How does an antibody grip a site where greasy side chains, charges and backbone polar groups lie side by side? It must cover the first without stripping water from the others and leaving them unpaired. Our target, an amino acid-binding protein from Desulfovibrionaceae, poses this problem at two loops and their neighboring helices.

Target: MLSELTRIVHNIVLDNPVPAKALAKEIGKPYSTLLREINPYDTGAKLGVETLLQIMKCTGNIRPLEYMAEQMGCRLERDAKPMRASRMRENVFAEMRD

Starting antibody Fv: VH: EVQLQESGPSLVKPSQTLSLTCSVTGDSVTSNAWSWIRKFPGNKLEYMGYILYNGRTYYHPSLKSRISITRDTSKNQYYLQLNSVTTEDTATYYCASASGNVWGAGTTVTVSS VL: DIVLTQSPATLSVTPGDSVSLSCRASQSIEDSLHWYQQKSHESPRLLIKYMNTLLSGIPSRFSGSGSGTDFTLSINSVETEDFGMYFCQQRFDEPQTFGGGTKLEIK

Backbone model:
């Protein structure tokens, strides 16, 4: 894992408006475990691909994906017809729609 | 450098709808998450809600029946609509980045006859 | 809702004094506590995020400490530009809430 990707994700989690408790619930991890996994200085915890995907879905921030595309010499394009949230959503989105 | 500027009426009559605009410069309105926060007389702050990168919204439960937060990417703006206002909605309204790093200057709205 | 109780409501000090402002949460919010300064006729300014992370451009005389339910903003050697309102905010659970504020004023 490159520390720059982990730093990007760390900043997203700290700066996103979804409260810490709701974020941890959607990801399916205790908040303290999530914080260890996104800590670029924690050599014992690793950020998994599934967790990264859930962070992007929960926050709506795709900067980690953009960084990965840049590292591969690619650009991102959004679909012309956006993917419906209901097909991608889990319980957290239903709770947050209120 | 990201800058936010609120605009809208300073006086609104009870039962009407308060509509405010936040103009975003230095960033795309879809590249961040954005919030509305208000400060009542007496220095009480209330986090009204936010709109995420993907357009999903959250609203404070006490406001959920009458609040709407939306955005317009072509104008690079996001909006607050608060229906059926009362004098208790008199406050200074701020737009802010959701992280709290950047705030608008605030706009004072008085609700009175 | 998570209630944040700030104390004291008002602190009257002379420039050069060191002060501590308290924010107490009605339940544990871990380290999801943030501090803002708001001077007269200005918008709020984020000073500290996540209990003790000082934002860029904020003087090192500001610091934060605490955890769980009991949090402190400390100002070492208050300067004249530091007078104003200080608010804490929790971002642990919805709705996000603010404390009632502490007014730091010149004695």
């Amino acid at each position: 894992m490159l520390s720059e990707l982990t730093r990007i994700v760390h900043n997203i989690v700290l700066d996103n408006p979804v409260p810490a408790k709701a974020l941890a619930k959607e990801i399916g991890k205790p908040y303290s475990t999530l914080l260890r996994e996104i800590n670029p200085y924690d050599t014992g915890a690793k950020l998994g691909v599934e967790t990264l995907l859930q962070i992007m879905k929960c926050t709506g921030n795709i900067r980690p994906l953009e960084y990965m595309a840049e590292q591969m010499g690619c650009r991102l394009e959004r679909d012309a017809k956006p993917m419906r949230a209901s097909r991608m959503r889990e319980n957290v989105f239903a709770e947050m729609r209120d | 450098e990201v800058q936010l500027q609120e605009s809208g009426p300073s006086l609104v009559k009870p039962s009407q709808t308060l509509s405010l605009t936040c103009s975003v410069t230095g960033d795309s309105v879809t590249s961040n998450a954005w919030s509305w926060i208000r400060k009542f007389p007496g220095n009480k702050l209330e986090y009204m809600g936010y709109i995420l990168y993907n357009g999903r919204t959250y609203y404070h439960p006490s406001l959920k029946s009458r609040i709407s937060i939306t955005r317009d990417t072509s104008k690079n703006q996001y909006y607050l609509q608060l229906n059926s206002v009362t004098t208790e909605d008199t406050a200074t309204y701020y737009c802010a980045s959701a992280s709290g790093n950047v705030w608008g200057a605030g706009t004072t709205v008085t609700v009175s006859s | 809702d998570i209630v944040l109780t700030q104390s004291p409501a008002t602190l009257s000090v002379t420039p050069g004094d060191s002060v501590s402002l308290s924010c107490r949460a009605s339940q544990s919010i871990e380290d999801s506590l943030h501090w803002y300064q708001q001077k007269s006729h200005e918008s709020p300014r984020l000073l500290i995020k996540y209990m003790n992370t000082l934002l860029s451009g904020i003087p090192s005389r500001f610091s934060g400490s605490g955890s769980g339910t009991d949090f402190t903003l400390s100002i070492n050697s208050v300067e004249t530009e530091d007078f104003g309102m200080y608010f804490c905010q929790q971002r642990f659970d919805e709705p996000q809430t603010f404390g009632g504020g502490t007014k730091l004023e010149i004695k």

No assay stands behind these exercises: structures and effects on binding alike are model predictions. H: and L: mark the binder's heavy and light chains, unprefixed residues are the target's, and numbering is sequential along each chain.

Initially, H:A33, H:Y50, H:L52 and H:A98 gather around P17. CDR-H2 also reaches G60 and N61, while the light chain follows the stretch from L14 to K21. Each variant is built from, and compared with, the running best.

## Variant 1

Problem: Is H:R56T + H:Y58H + L:Y50F + L:D93H a weaker or stronger partner for the target?

Solution: Much weaker, the model predicts, so the starting design stays. Phenylalanine in CDR-L2 lacks the hydroxyl that L:Y50 offers the L14 backbone, and histidine in CDR-L3 removes the negative charge paired with K21. H:R56 originally touches M96, while H:Y58 has no steady partner. The polar losses are plausible culprits, but no reliable pose emerges to confirm this.

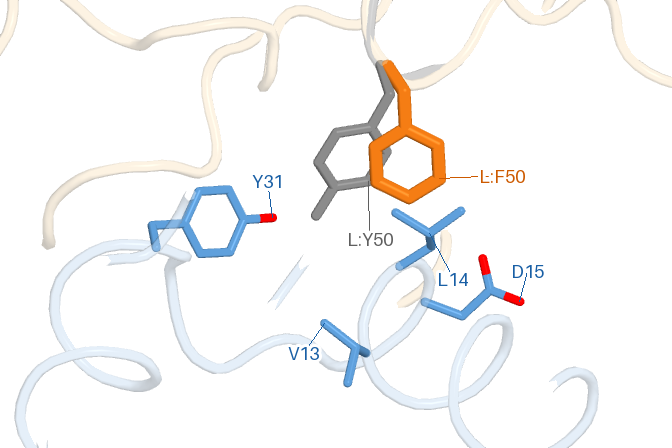
L:Y50F overlaid on the earlier pose near L14 and D15, with the old side chain gray, the new one orange and target residues blue. In every panel, a dashed line is a polar contact in that particular model; the text goes by what most predictions agree on, which may be fewer bonds.

## Variant 2

Problem: Should I expect H:Y50D to leave binding intact, or change it?

Solution: Expect a change, much for the worse. This CDR-H2 tyrosine rests against P17 and V18. Aspartate probably fails by offering those nonpolar residues a charge in place of a broad ring, though the new complex cannot be modelled with confidence.

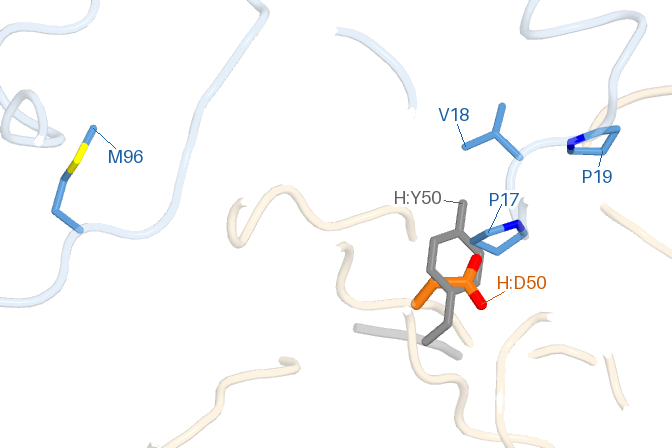
H:Y50D beside P17, V18 and P19.

## Variant 3

Problem: Tell me whether H:Y53Q gains or loses affinity.

Solution: It gains predicted affinity and becomes the running best. The CDR-H2 tyrosine touches G60 and N61 and hydrogen-bonds to N61; glutamine keeps contact with N61 without that bond. Elsewhere, H:R56 gains a hydrogen bond to the C58 backbone, while L:R91 loses its bonds to the D15 and N16 backbone. A slimmer residue may let CDR-H2 settle better, but these mixed changes give no clear explanation.

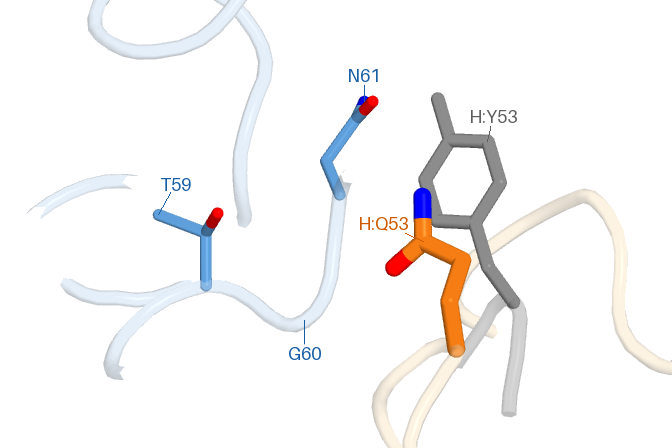
H:Y53Q beside T59, G60 and N61.

## Variant 4

Problem: If you can, please tell me: with H:A98G + H:S99N, does the binder become less sticky?

Solution: No, it is predicted to become stickier, and both CDR-H3 mutations carry forward. Glycine gives up alanine's packing against P17, while asparagine lies against D15, which serine only grazes. L:Y50 also regains a hydrogen bond to the L14 backbone. Removing a methyl group may ease the fit as asparagine adds reach, but their contributions cannot be separated.

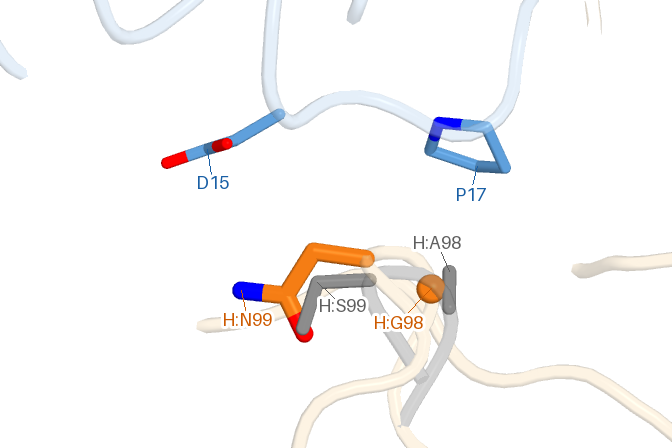
H:A98G + H:S99N beside D15 and P17.

## Variant 5

Problem: Does H:Q53S + H:N54W hurt binding?

Solution: Yes, predicted binding suffers badly. Serine trades glutamine's packing for a hydrogen bond to the G60 backbone. Tryptophan spreads over K57, C58, G60 and A85 but forfeits asparagine's bond to the K57 backbone. H:R56 also loses its bond to C58, and H:L52 leaves T59, suggesting that the added bulk unseats CDR-H2.

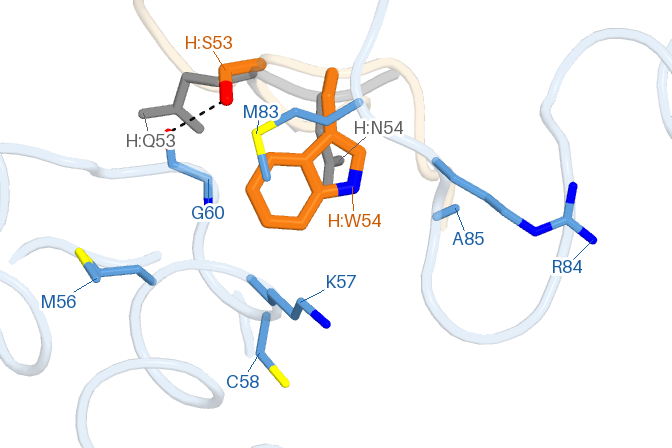
H:Q53S + H:N54W near K57, C58 and G60, with the old binder overlaid on the new pose.

## Variant 6

Problem: Is H:T30S + L:E30D + L:S32N + L:R91L a weaker or stronger partner?

Solution: Stronger, by prediction, and it becomes the running best. In CDR-L1, L:D30 and L:N32 both hydrogen-bond to Y31, where glutamate only packs and serine hardly reaches. In CDR-L3, leucine preserves arginine's backbone bond to A20, and L:Q96 gains contact with P19. H:S30, like the threonine, has no steady partner. The Y31 bonds are a plausible explanation, although no mutation is tested alone.

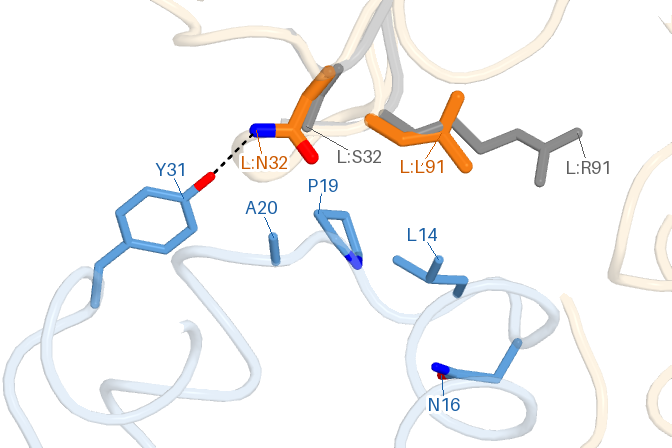
L:R91L + L:S32N near L14, A20 and Y31.

## Variant 7

Problem: Should I expect L:D93V + L:E94S to leave binding intact, or change it?

Solution: Expect a change for the worse. Valine still touches K21 but cannot form aspartate's salt bridge, and serine surrenders most of glutamate's contact with P19 and A22. L:D30 also lets go of Y31. New packing of L:L91 against P17 and P19 apparently cannot repay these losses.

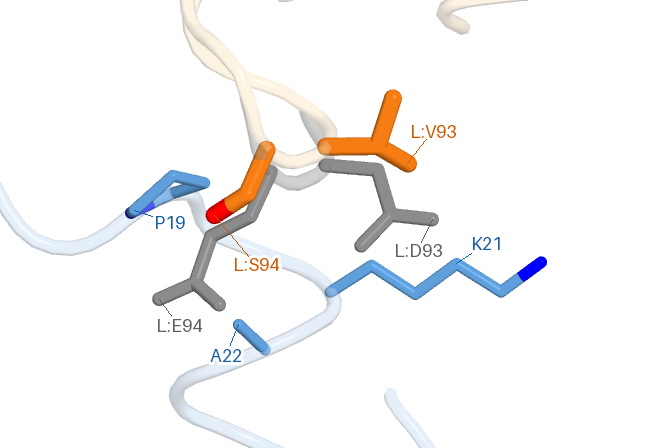
L:D93V + L:E94S beside P19, K21 and A22.

## Variant 8

Problem: Tell me whether H:Y50T + H:G98D + L:D31E + L:Y50W gains or loses affinity.

Solution: It loses a great deal of predicted affinity. Threonine reaches P17 but no longer V18, and aspartate brings a charge against P17. H:L52 slips off that proline, and H:N99 off D15. Tryptophan keeps tyrosine's L14 contacts and L:E31 makes no steady contact, so suspicion falls mainly on the heavy-chain pair.

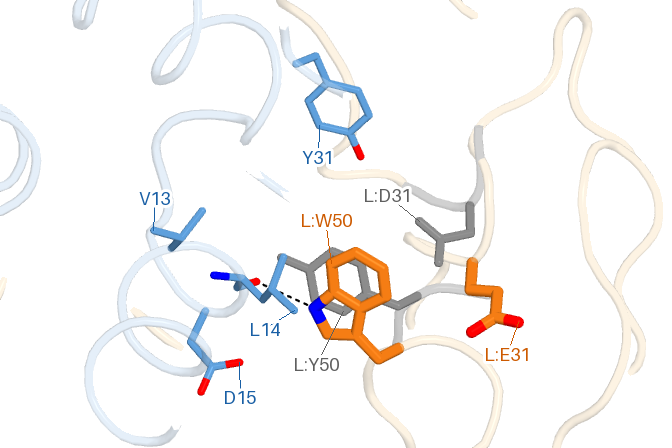
L:Y50W + L:D31E near L14, D15 and Y31.

## Variant 9

Problem: Please tell me: with H:S35T, does the binder become less sticky?

Solution: No, it is about equally sticky in the model, so serine stays. Either residue at this CDR-H1 position only brushes P17, and the extra methyl group seems to find nothing useful to do.

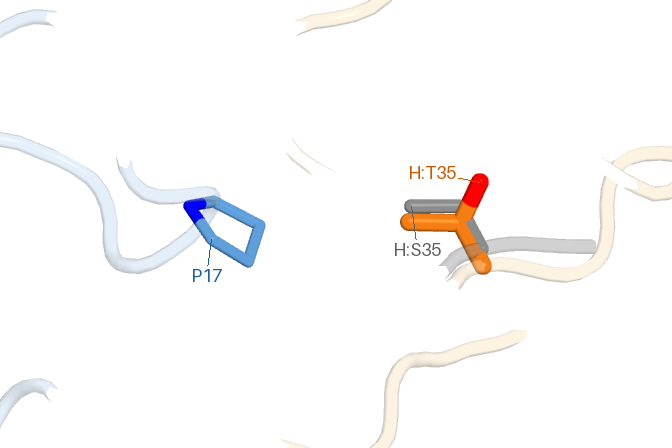
H:S35T near P17.

## Variant 10

Problem: Does H:N99D + L:F92W hurt binding?

Solution: No, predicted binding is essentially unchanged, and the running best stands. Aspartate still lies against D15 despite their like charges. Tryptophan keeps phenylalanine's backbone bonds to A20 and K21 and its packing against K21 and Y31, adding packing with A20. However, L:D30 and L:N32 lose their bonds to Y31, so gains and losses may cancel.

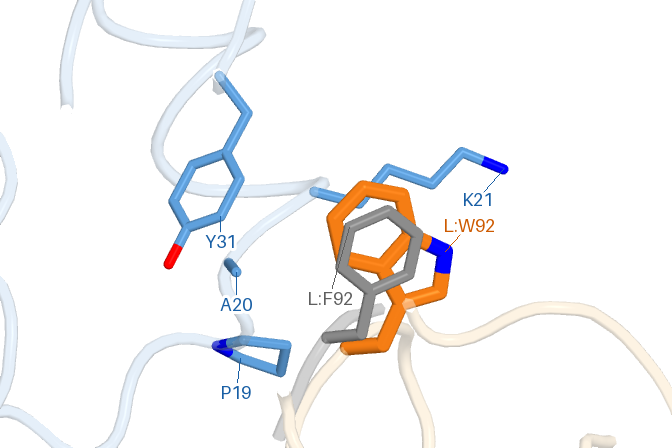
L:F92W beside A20, K21 and Y31.

## Variant 11

Problem: Is H:G98T + L:N32R a weaker or stronger partner?

Solution: Far weaker, it appears from the model. Threonine presses on P17, which glycine only skims, and arginine exchanges the Y31 hydrogen bond for one to the L14 backbone. Packing disappears between H:Q53 and N61, H:N99 and D15, and L:D30 and Y31. Such scattered losses suggest that the larger residues disturb the overall fit.

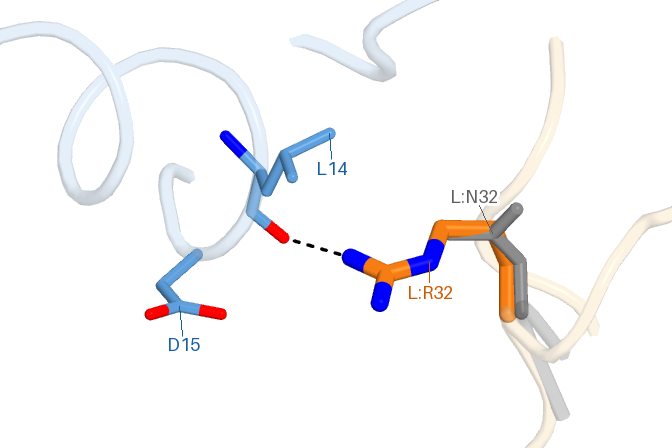
L:N32R near L14 and D15, with the old binder overlaid on the new pose.

## Variant 12

Problem: Should I expect H:L52Q + L:D30I + L:Y50Q + L:D93V to leave binding intact, or change it?

Solution: Expect a large change for the worse. H:Q52 hydrogen-bonds to the C58 and T59 backbone but abandons leucine's contacts with P17 and V18. The light-chain replacements still touch their partners, yet lose the Y31 hydrogen bond, the L14 backbone bond and the K21 salt bridge, respectively. Any of these losses could contribute.

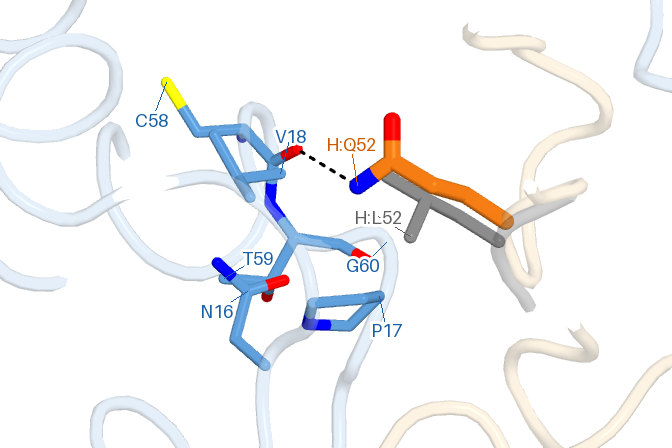
H:L52Q among P17, V18, C58 and T59.

## Variant 13

Problem: Tell me whether H:S28L + L:D31A + L:E94Y + L:Q96H gains or loses affinity.

Solution: Neither; computed affinity is about the same, and nothing carries forward. In CDR-L3, tyrosine takes over glutamate's packing against P19 and A22, while histidine reproduces glutamine's P17 backbone bond and P19 contact. The other two positions scarcely meet the target. L:Y50 loses its bond to L14 with no evident net cost.

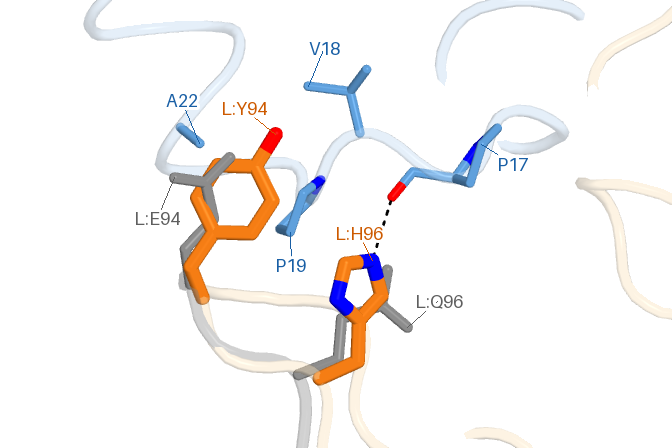
L:E94Y + L:Q96H beside P17, P19 and A22.

## Variant 14

Problem: If you can, tell me: with L:F92T, does the binder become less sticky?

Solution: Yes, it is predicted to be less sticky. Threonine keeps the K21 contacts but loses the ring's packing against Y31. Both this position and L:L91 lose their backbone bonds to A20, and L:D30 detaches from Y31. Since tryptophan is tolerated here, a large aromatic side chain probably helps seat CDR-L3.

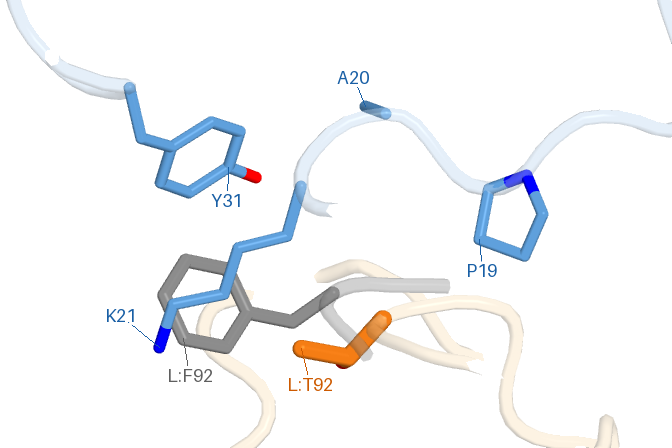
L:F92T near A20, K21 and Y31.

## Variant 15

Problem: Does H:Q53R hurt binding?

Solution: No, modelled binding is essentially unchanged, so glutamine stays. Both side chains lie against G60 and N61, suggesting that a flexible polar residue serves here with or without a positive charge.

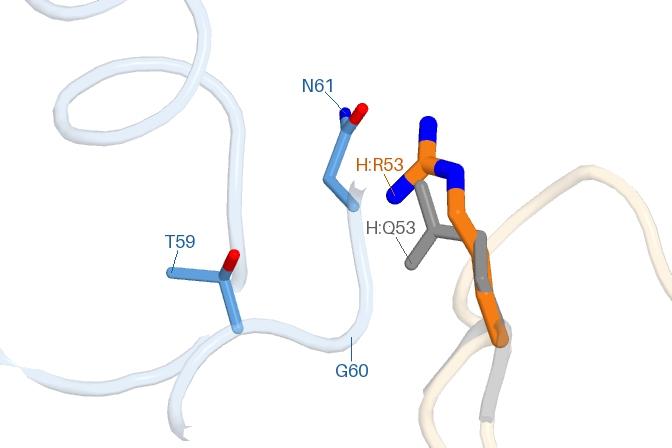
H:Q53R beside T59, G60 and N61.

## Variant 16

Problem: Is H:G98V a weaker or stronger partner?

Solution: Much weaker, according to the prediction. Glycine just grazes N16 and P17, and with valine no dependable pose is found. A branched side chain probably crowds this loop or distorts CDR-H3. That reading also fits the poorer designs carrying alanine, aspartate or threonine here.

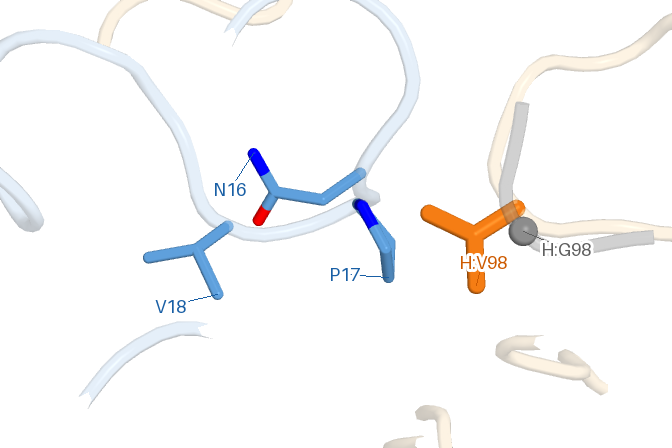
H:G98V overlaid on the earlier pose near N16, P17 and V18.

## Variant 17

Problem: Should I expect L:Q27T to leave binding intact, or change it?

Solution: Expect it to stay intact; the running best is unchanged. This CDR-L1 glutamine only skims K21, and threonine has no lasting contact, so there seems little to lose.

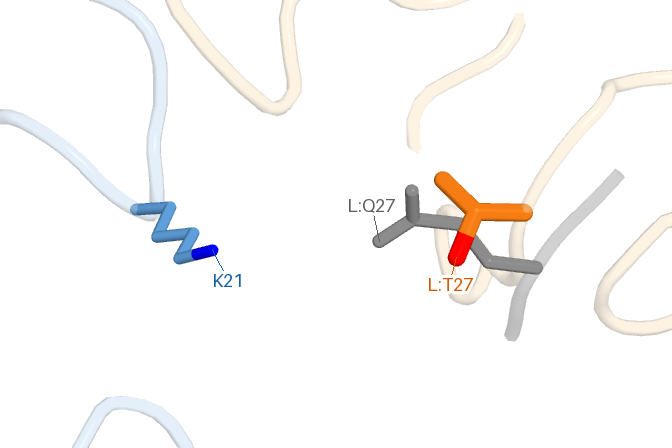
L:Q27T near K21.

## Variant 18

Problem: Tell me whether H:L52W + L:D31E gains or loses affinity.

Solution: Predicted affinity falls sharply. Leucine fits among P17, V18 and T59, whereas tryptophan meets V18, L23, E26 and C58 as the binder shifts position. CDR-H2 loses its N61 contact and its bonds to the K57 and C58 backbone. L:E31 has no steady partner, making tryptophan's bulk the likelier cause.

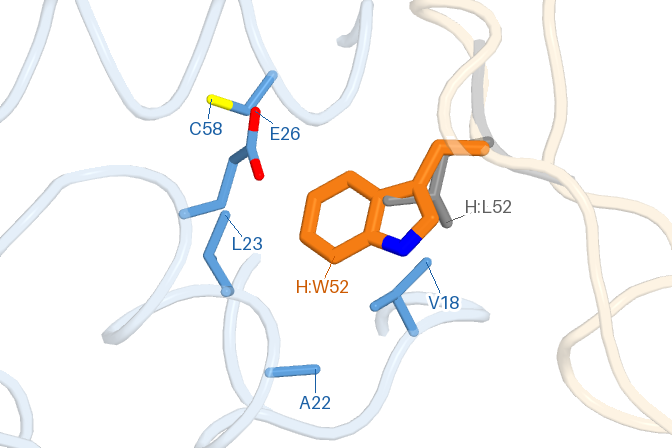
H:L52W near V18, L23, E26 and C58, with the old binder overlaid on the new pose.

## What the target wants

The overall best is variant 6, which carries H:T30S + H:Y53Q + H:A98G + H:S99N + L:E30D + L:S32N + L:R91L. It is predicted to bind far better than the start, through a confidently modelled interface.

Final design: VH: EVQLQESGPSLVKPSQTLSLTCSVTGDSVSSNAWSWIRKFPGNKLEYMGYILQNGRTYYHPSLKSRISITRDTSKNQYYLQLNSVTTEDTATYYCASGNGNVWGAGTTVTVSS VL: DIVLTQSPATLSVTPGDSVSLSCRASQSIDDNLHWYQQKSHESPRLLIKYMNTLLSGIPSRFSGSGSGTDFTLSINSVETEDFGMYFCQQLFDEPQTFGGGTKLEIK

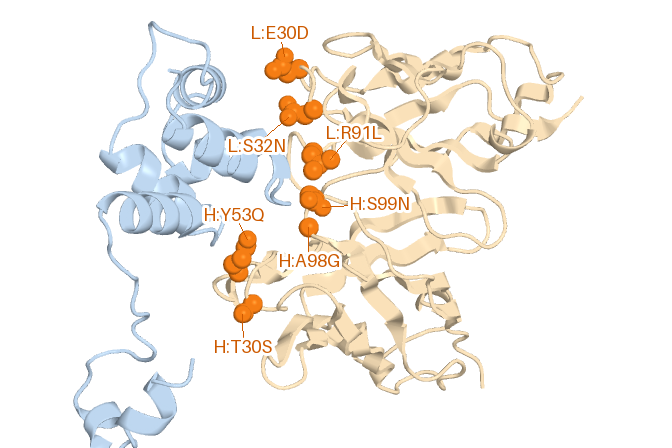
The final complex, with the target pale blue, the binder pale orange and side chains that differ from the start as orange spheres.

The predictions favor nonpolar cover for P17 and V18, supplied by the ring of H:Y50 and the medium-sized H:L52, with H:G98 leaving room alongside. At the other loop, they favor a flexible polar residue such as H:Q53, while H:N54 and H:R56 hydrogen-bond to the nearby backbone and H:R56 pairs with E26.

On the light chain, they favor an aromatic residue like L:F92 and short hydrogen-bonding partners for Y31, here L:D30 and L:N32. The favored design also keeps L:Y50 against L14, L:Q96 bonded to the P17 backbone, and salt bridges from L:K49 to D15 and L:D93 to K21.

They disfavor acidic residues against P17, side chains replacing H:G98, and tryptophan replacing H:L52 or H:N54, though much of that evidence comes from combined mutations. Extra contact seems a poor bargain here when it displaces the interactions around it.